Side-chain replacements in a nanobody against an HNH domain-containing protein

The starting design was a 113-residue nanobody (VHH) modelled against an HNH domain-containing protein. All structures and outcomes here were computed rather than measured, with effects on binding predicted from modelled interfaces.

Target sequence, possibly a single domain of the protein: MKLQEWRPSMHKQTKACDISSRVKNAVWERDGHACIICGSHEAMPNAHYIPRSHGGLGVEENIVTLCVNCHNAYDNSHLRSWYRKKIHDYLQSQYPSWDEDKLIYQKYHF

Starting nanobody sequence: EVQLVESGGGVVQPGGSLRLSCVASRITGTILTWAWYRQTPGNQRDWLATINSGGSASYADSVKGRFTVSRDNAKNTVYLQMNSLRPEDTALYYCRDILGGYWGQGTLVTVSS

A model of the two together, with the target as the first chain:
Amino acid sequence: MKLQEWRPSMHKQTKACDISSRVKNAVWERDGHACIICGSHEAMPNAHYIPRSHGGLGVEENIVTLCVNCHNAYDNSHLRSWYRKKIHDYLQSQYPSWDEDKLIYQKYHF
Amino acid sequence: EVQLVESGGGVVQPGGSLRLSCVASRITGTILTWAWYRQTPGNQRDWLATINSGGSASYADSVKGRFTVSRDNAKNTVYLQMNSLRPEDTALYYCRDILGGYWGQGTLVTVSS
């Protein structure tokens, strides 16, 4: 495999999963400047619903505002399923055409 | 399904005050985080204030010092006290249940001399 062919593919996925300043601002305003789970104002609009490691896109339909404690609980605890459902239901409520399958970077063209 | 109903809008002169209310119904328990937004025609809704379950509040710079959010959990109600009103505050005002994703229908505030 040529290095050049590999590099463009990796670059596109990385950019698609990164969260732009425009998306961060939109998410921050959507979420009322607060963690959507606990309401803490010590929160950041940078949490992927579908993780970057799974190809989760950096689009507002996949990003929420979480405080550090709720973010850690989502990432690192046995309560992950509870957090996932809350975030899922929240995002679904915000977007009429919300579709979880559209939030993953697609490597292949069909 | 949760319903949110705003009230208290009206016509007021610059420098005047209004108090908005928003009541939740068809709810089990307490809304954890309330927010207030406003919208002018052709524009996105602008965030104004948020209040969490512990009563801590945060405000947009444009309203800080003039607007105060408060809540009464026994009545499932959030309030927005608006003082020193300006013509620029003319808008449709919405309350929101952040976690539930629900919006009210809006109440119109007109600030005009």

Numbering runs sequentially along each chain and follows no antibody scheme. The nanobody sat across a target loop running from G32 to H41 and the helices beside it. Its framework Y37 hydrogen-bonded to the backbone of target E29, R30 and G32, while framework W47 bonded to the G32 backbone and lay against G32 and H33. In CDR2, T50 also bonded to the G32 backbone, and both T50 and S58 rested on target H41. Binder T33 in CDR1 and N52 in CDR2 met target G39. In CDR3, R96 hydrogen-bonded to target Y90, Q94 and the R30 backbone, while I98 and L99 leaned on target I36 and I37, respectively.

The first candidate carried N52→M in CDR2, which our model suggested would severely hinder recognition of the target. The asparagine had rested against target G39, whereas the methionine variant could not be placed with confidence. A glycine offers mostly backbone, so a longer, nonpolar side chain may have been a poor partner for it.

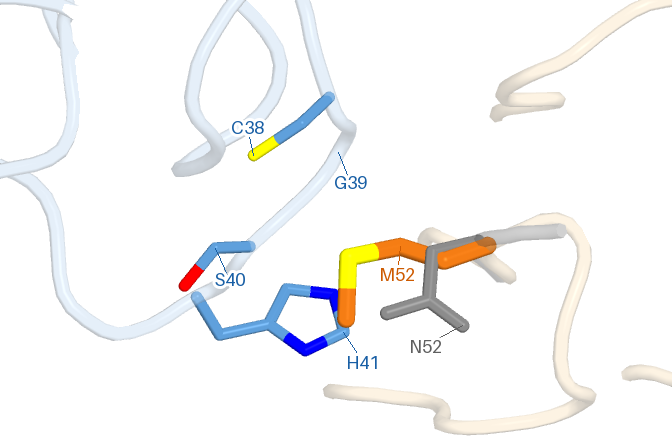
Binder N52→M, overlaid on the parent pose near target C38, G39, S40 and H41, with the old side chain gray, the new one orange and target residues blue. Each close-up shows one of several predicted models, with close polar atoms joined by dashes; the text follows the consensus of the predictions, so the two can differ.

As a result of N52→Y, much of the predicted affinity toward the target was lost. No reliable binding arrangement emerged. Tyrosine can form hydrogen bonds but, like methionine, is larger than asparagine, so the two results together suggested limited room beside target G39.

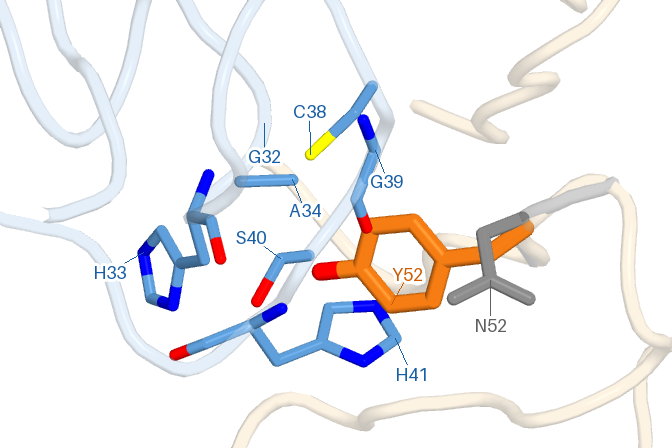
Binder N52→Y, overlaid on the parent pose near target G32 to A34 and C38 to H41.

T50→L in CDR2 was predicted to weaken binding greatly. The threonine had bonded to the backbone of target G32 and touched H41, and with leucine the position of the nanobody became uncertain. Leucine both removes the hydroxyl and adds bulk, and either change could have been responsible.

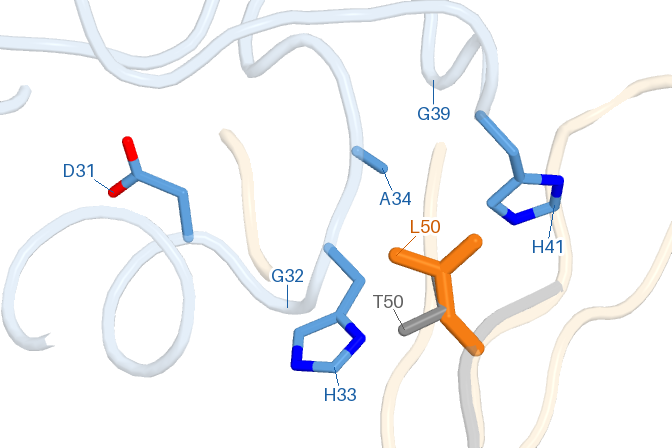
Binder T50→L, overlaid on the parent pose near target D31 to A34, G39 and H41.

Should the binder carry S56→H in CDR2, the model indicated, its affinity would fall steeply. The serine had only grazed target H41, yet the histidine variant had no dependable fit. So light a contact did little to explain the loss, although a ring may have been hard to accommodate there.

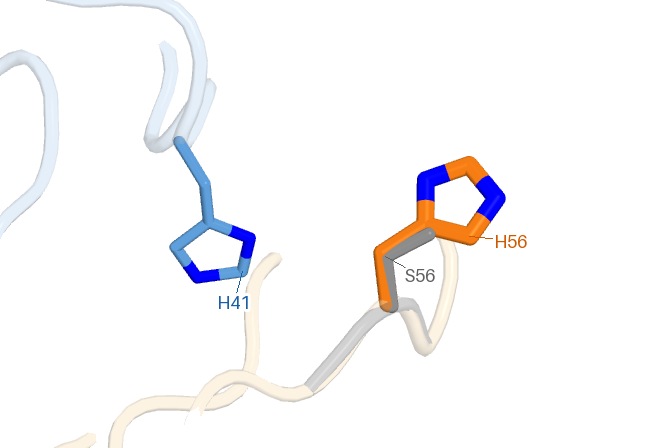
Binder S56→H, overlaid on the parent pose beside target H41.

Our model suggested that G101→L in CDR3 strongly hindered recognition. The glycine had brushed S93 and Q94 on a target helix, and the variant gave no convincing complex. Glycine takes little space and allows backbone angles that other residues resist, and CDR3 may have needed either property.

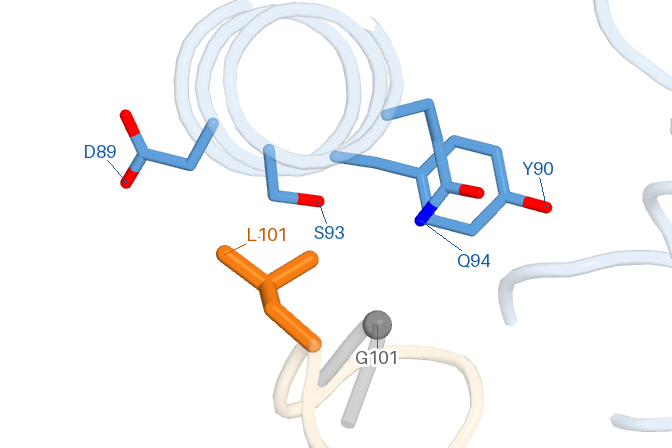
Binder G101→L with target D89, Y90, S93 and Q94.

As a result of L99→W in CDR3, predicted affinity was neither appreciably gained nor lost. Leucine had lain against target I37, whereas tryptophan met I36 and K86. The large ring apparently exchanged one packing arrangement for another of similar value, and the replacement was not carried forward.

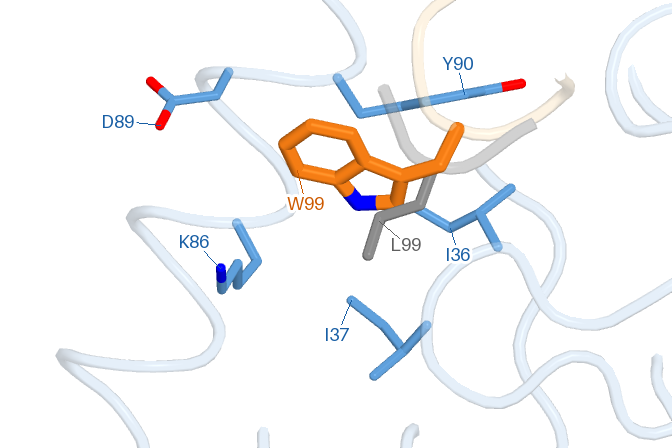
Binder L99→W with target I36, I37, K86, D89 and Y90.

A57→L in CDR2 sharply weakened modelled binding. The alanine had been at the fringe of target H41, and the leucine variant could not be positioned reliably. Being near the target evidently did not guarantee room for a larger hydrophobic group.

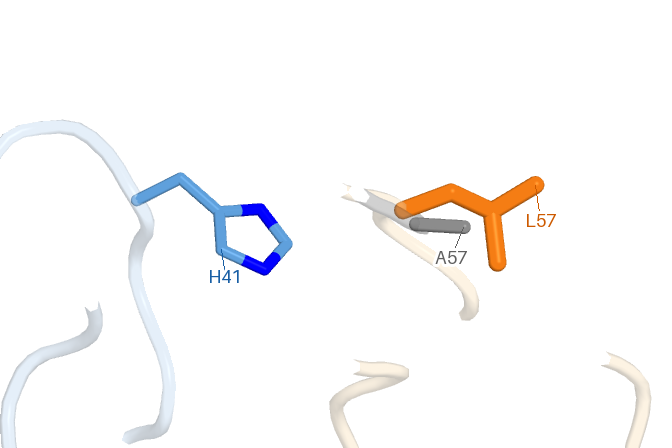
Binder A57→L, overlaid on the parent pose beside target H41.

With L99→F in the binder, affinity was expected to fall a long way. The leucine had packed against target I37, but phenylalanine left the binding arrangement unresolved. Bulk or aromatic character alone could not be the reason, since tryptophan had been tolerated, and the contacts did not explain the difference.

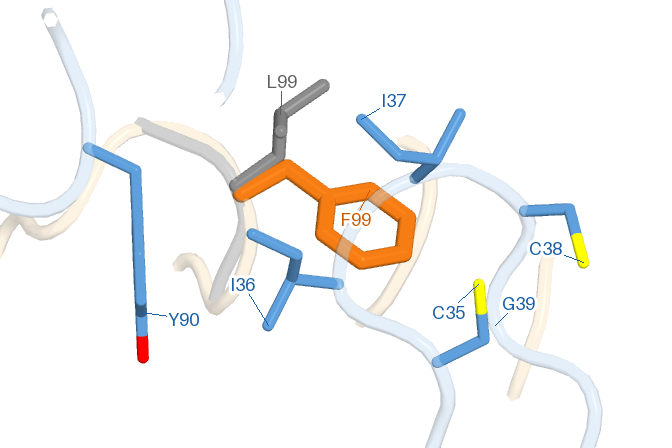
Binder L99→F, overlaid on the parent pose near target C35 to G39 and Y90.

The model suggested that G101→V badly hindered recognition of the target. Where glycine had skimmed target S93 and Q94, valine yielded no trustworthy placement. Valine is smaller than leucine yet also fared poorly, supporting the idea that this position needed the compactness or flexibility of glycine.

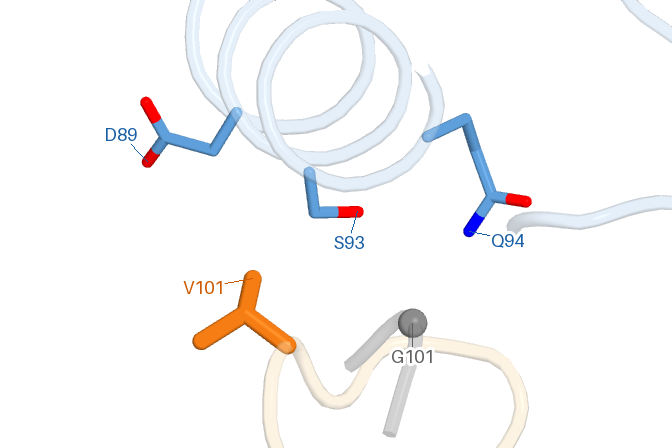
Binder G101→V with target D89, S93 and Q94.

As a result of A57→E, computed affinity dropped heavily. Glutamate can in principle pair with a histidine, but the faint contact between alanine and target H41 gave way to an uncertain complex. With both a charged and a nonpolar replacement disfavored, size seemed the likelier problem. The starting design remained the parent sequence.

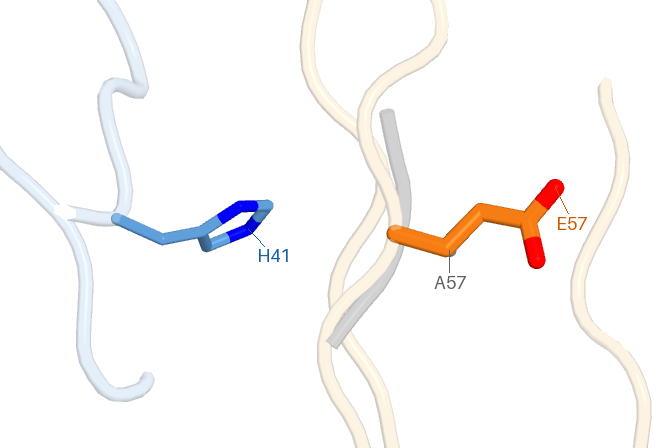
Binder A57→E, overlaid on the parent pose beside target H41.

T33→S in CDR1 strengthened predicted binding to the target. Threonine had pressed against target G39, whereas serine, which keeps the hydroxyl but lacks the methyl group, scarcely reached it. Reduced contact did not itself explain a gain, though the smaller residue may have let its neighbors settle more comfortably on the target loop. This candidate became the parent sequence.

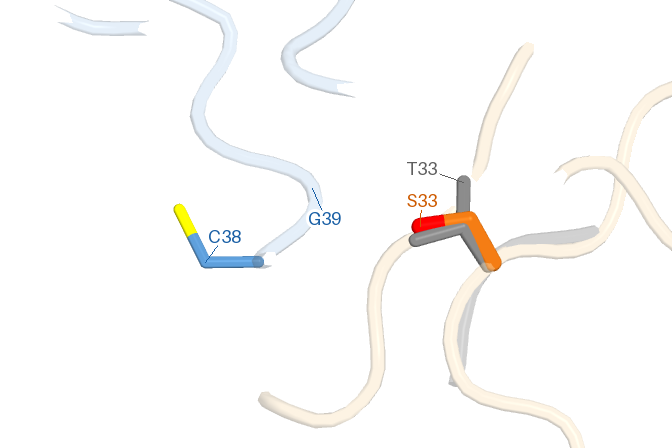
Binder T33→S with target C38 and G39.

Should the binder also carry S58→A in CDR2, the prediction was that its affinity would rise. Both serine and alanine rested on target H41. The hydroxyl had made no hydrogen bond to the target, so alanine plausibly kept the packing without the cost of drawing a polar group out of water. The parent sequence now held T33→S and S58→A.

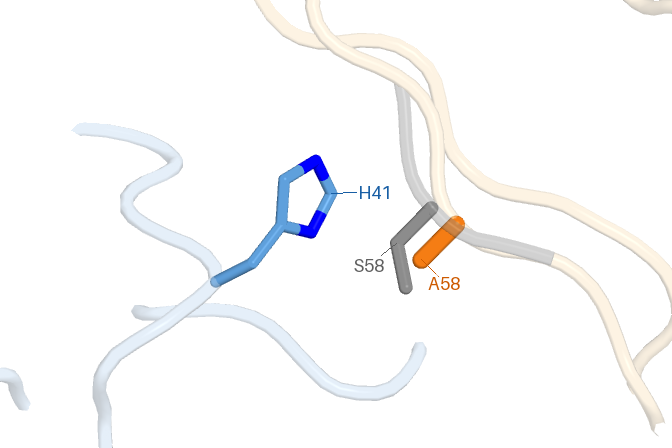
Binder S58→A beside target H41.

A57→L was tried again on this new parent sequence, and our model suggested that it still greatly hindered recognition. This time the contacts could be read, and leucine made no more than the glancing contact with target H41 that alanine had. Elsewhere, binder L32 in CDR1, which by now lay against target I37 and C38, lost its contact with I37. The added bulk may have shifted how the nanobody sat.

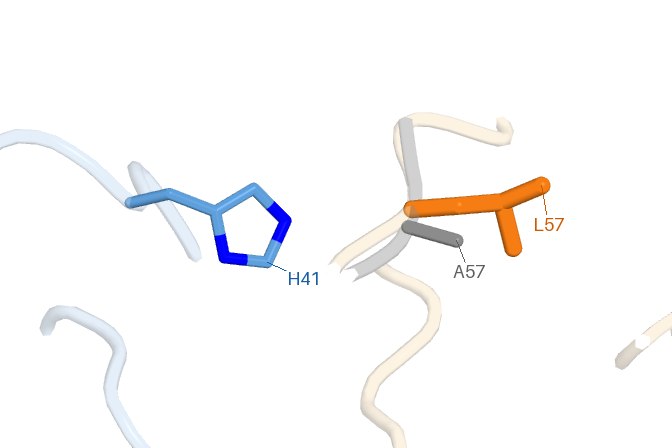
Binder A57→L beside target H41.

As a result of S56→Y, predicted affinity toward the target was reduced. In the parent sequence, S56 hydrogen-bonded to target H41 through its own backbone, and tyrosine preserved that bond. Binder L32, however, came away from both I37 and C38 of the target. Again a larger CDR2 side chain seemed to add nothing locally while disturbing CDR1.

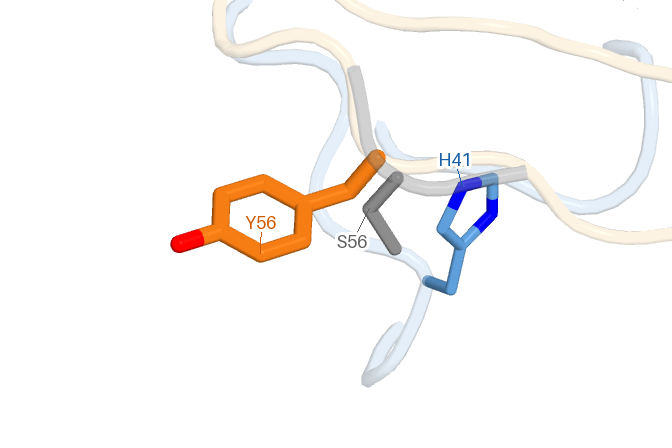
Binder S56→Y beside target H41.

L32→I in CDR1 strengthened binding in the model. Leucine had touched target I37 and C38, while isoleucine touched only C38, so the contacts alone did not account for the improvement. Isoleucine is equally large but branches closer to the backbone, which may have suited the shape of the site or steadied CDR1. The replacement joined the parent sequence.

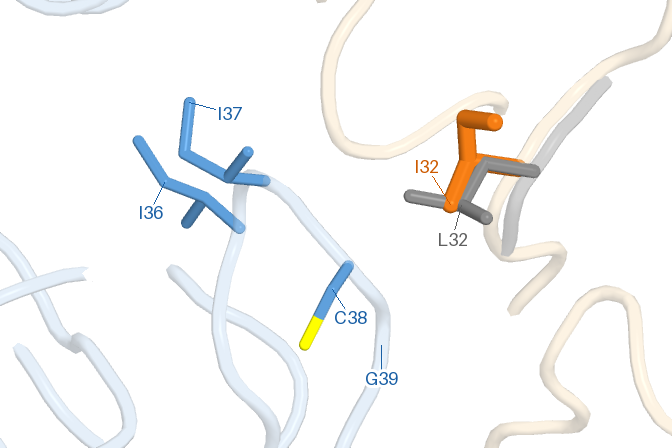
Binder L32→I with target I36, I37, C38 and G39.

Were the binder to carry L99→D, its affinity was expected to fall drastically. The parent's leucine lay against target I36 and I37, and the aspartate variant found no credible placement. A short, charged side chain probably could not replace hydrophobic packing against these isoleucines, and leucine was kept.

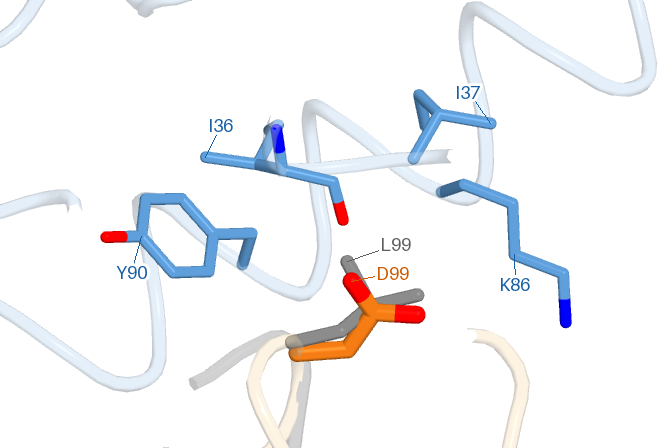
Binder L99→D with target I36, I37, K86 and Y90.

The best design overall combined L32→I, T33→S and S58→A. It was predicted to bind far better than the starting design, and its interface was modelled with confidence.

Final nanobody sequence: EVQLVESGGGVVQPGGSLRLSCVASRITGTIISWAWYRQTPGNQRDWLATINSGGSAAYADSVKGRFTVSRDNAKNTVYLQMNSLRPEDTALYYCRDILGGYWGQGTLVTVSS

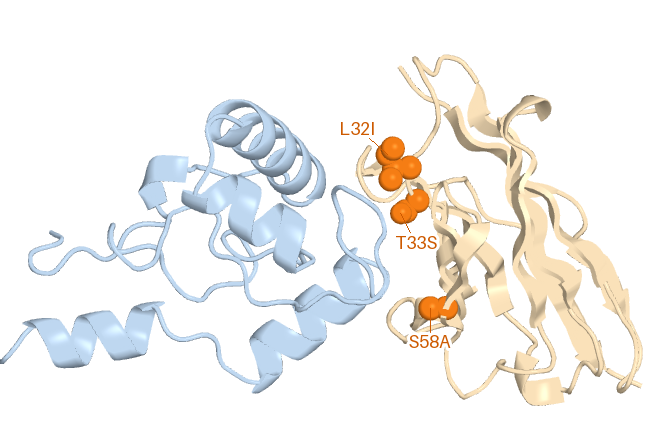
The whole final complex, with the target pale blue, the binder pale orange and the side chains that differ from the start as orange spheres.

Taken together, the predictions favored a binder that met the exposed backbone of this target with hydrogen bonds. In the final design, binder Y37 bonded to the backbone of target E29, R30 and G32, binder W47 and T50 to that of G32, and binder N52 to that of G39. Binder R96 linked the target's R30 backbone with Y90 and Q94. Short polar side chains were preferred at binder positions 50 and 52. Y37, W47 and R96 were never replaced, so the case for them rested on their contacts alone.

Alongside those bonds, the favored design covered target I36, I37 and C38 with hydrophobic side chains: isoleucine at binder position 32, the untested I98, and leucine at 99, where tryptophan did about as well. Near target G39 and H41, the predictions favored small binder residues, namely serine at 33 and 56 and alanine at 57 and 58, and beside target S93 and Q94 they favored glycine at 101. They argued against added bulk at binder positions 50, 52, 56, 57 and 101, and against phenylalanine or aspartate at 99. Every predicted gain came from slightly trimming or reshaping a side chain, and none from enlarging one to reach more of the target.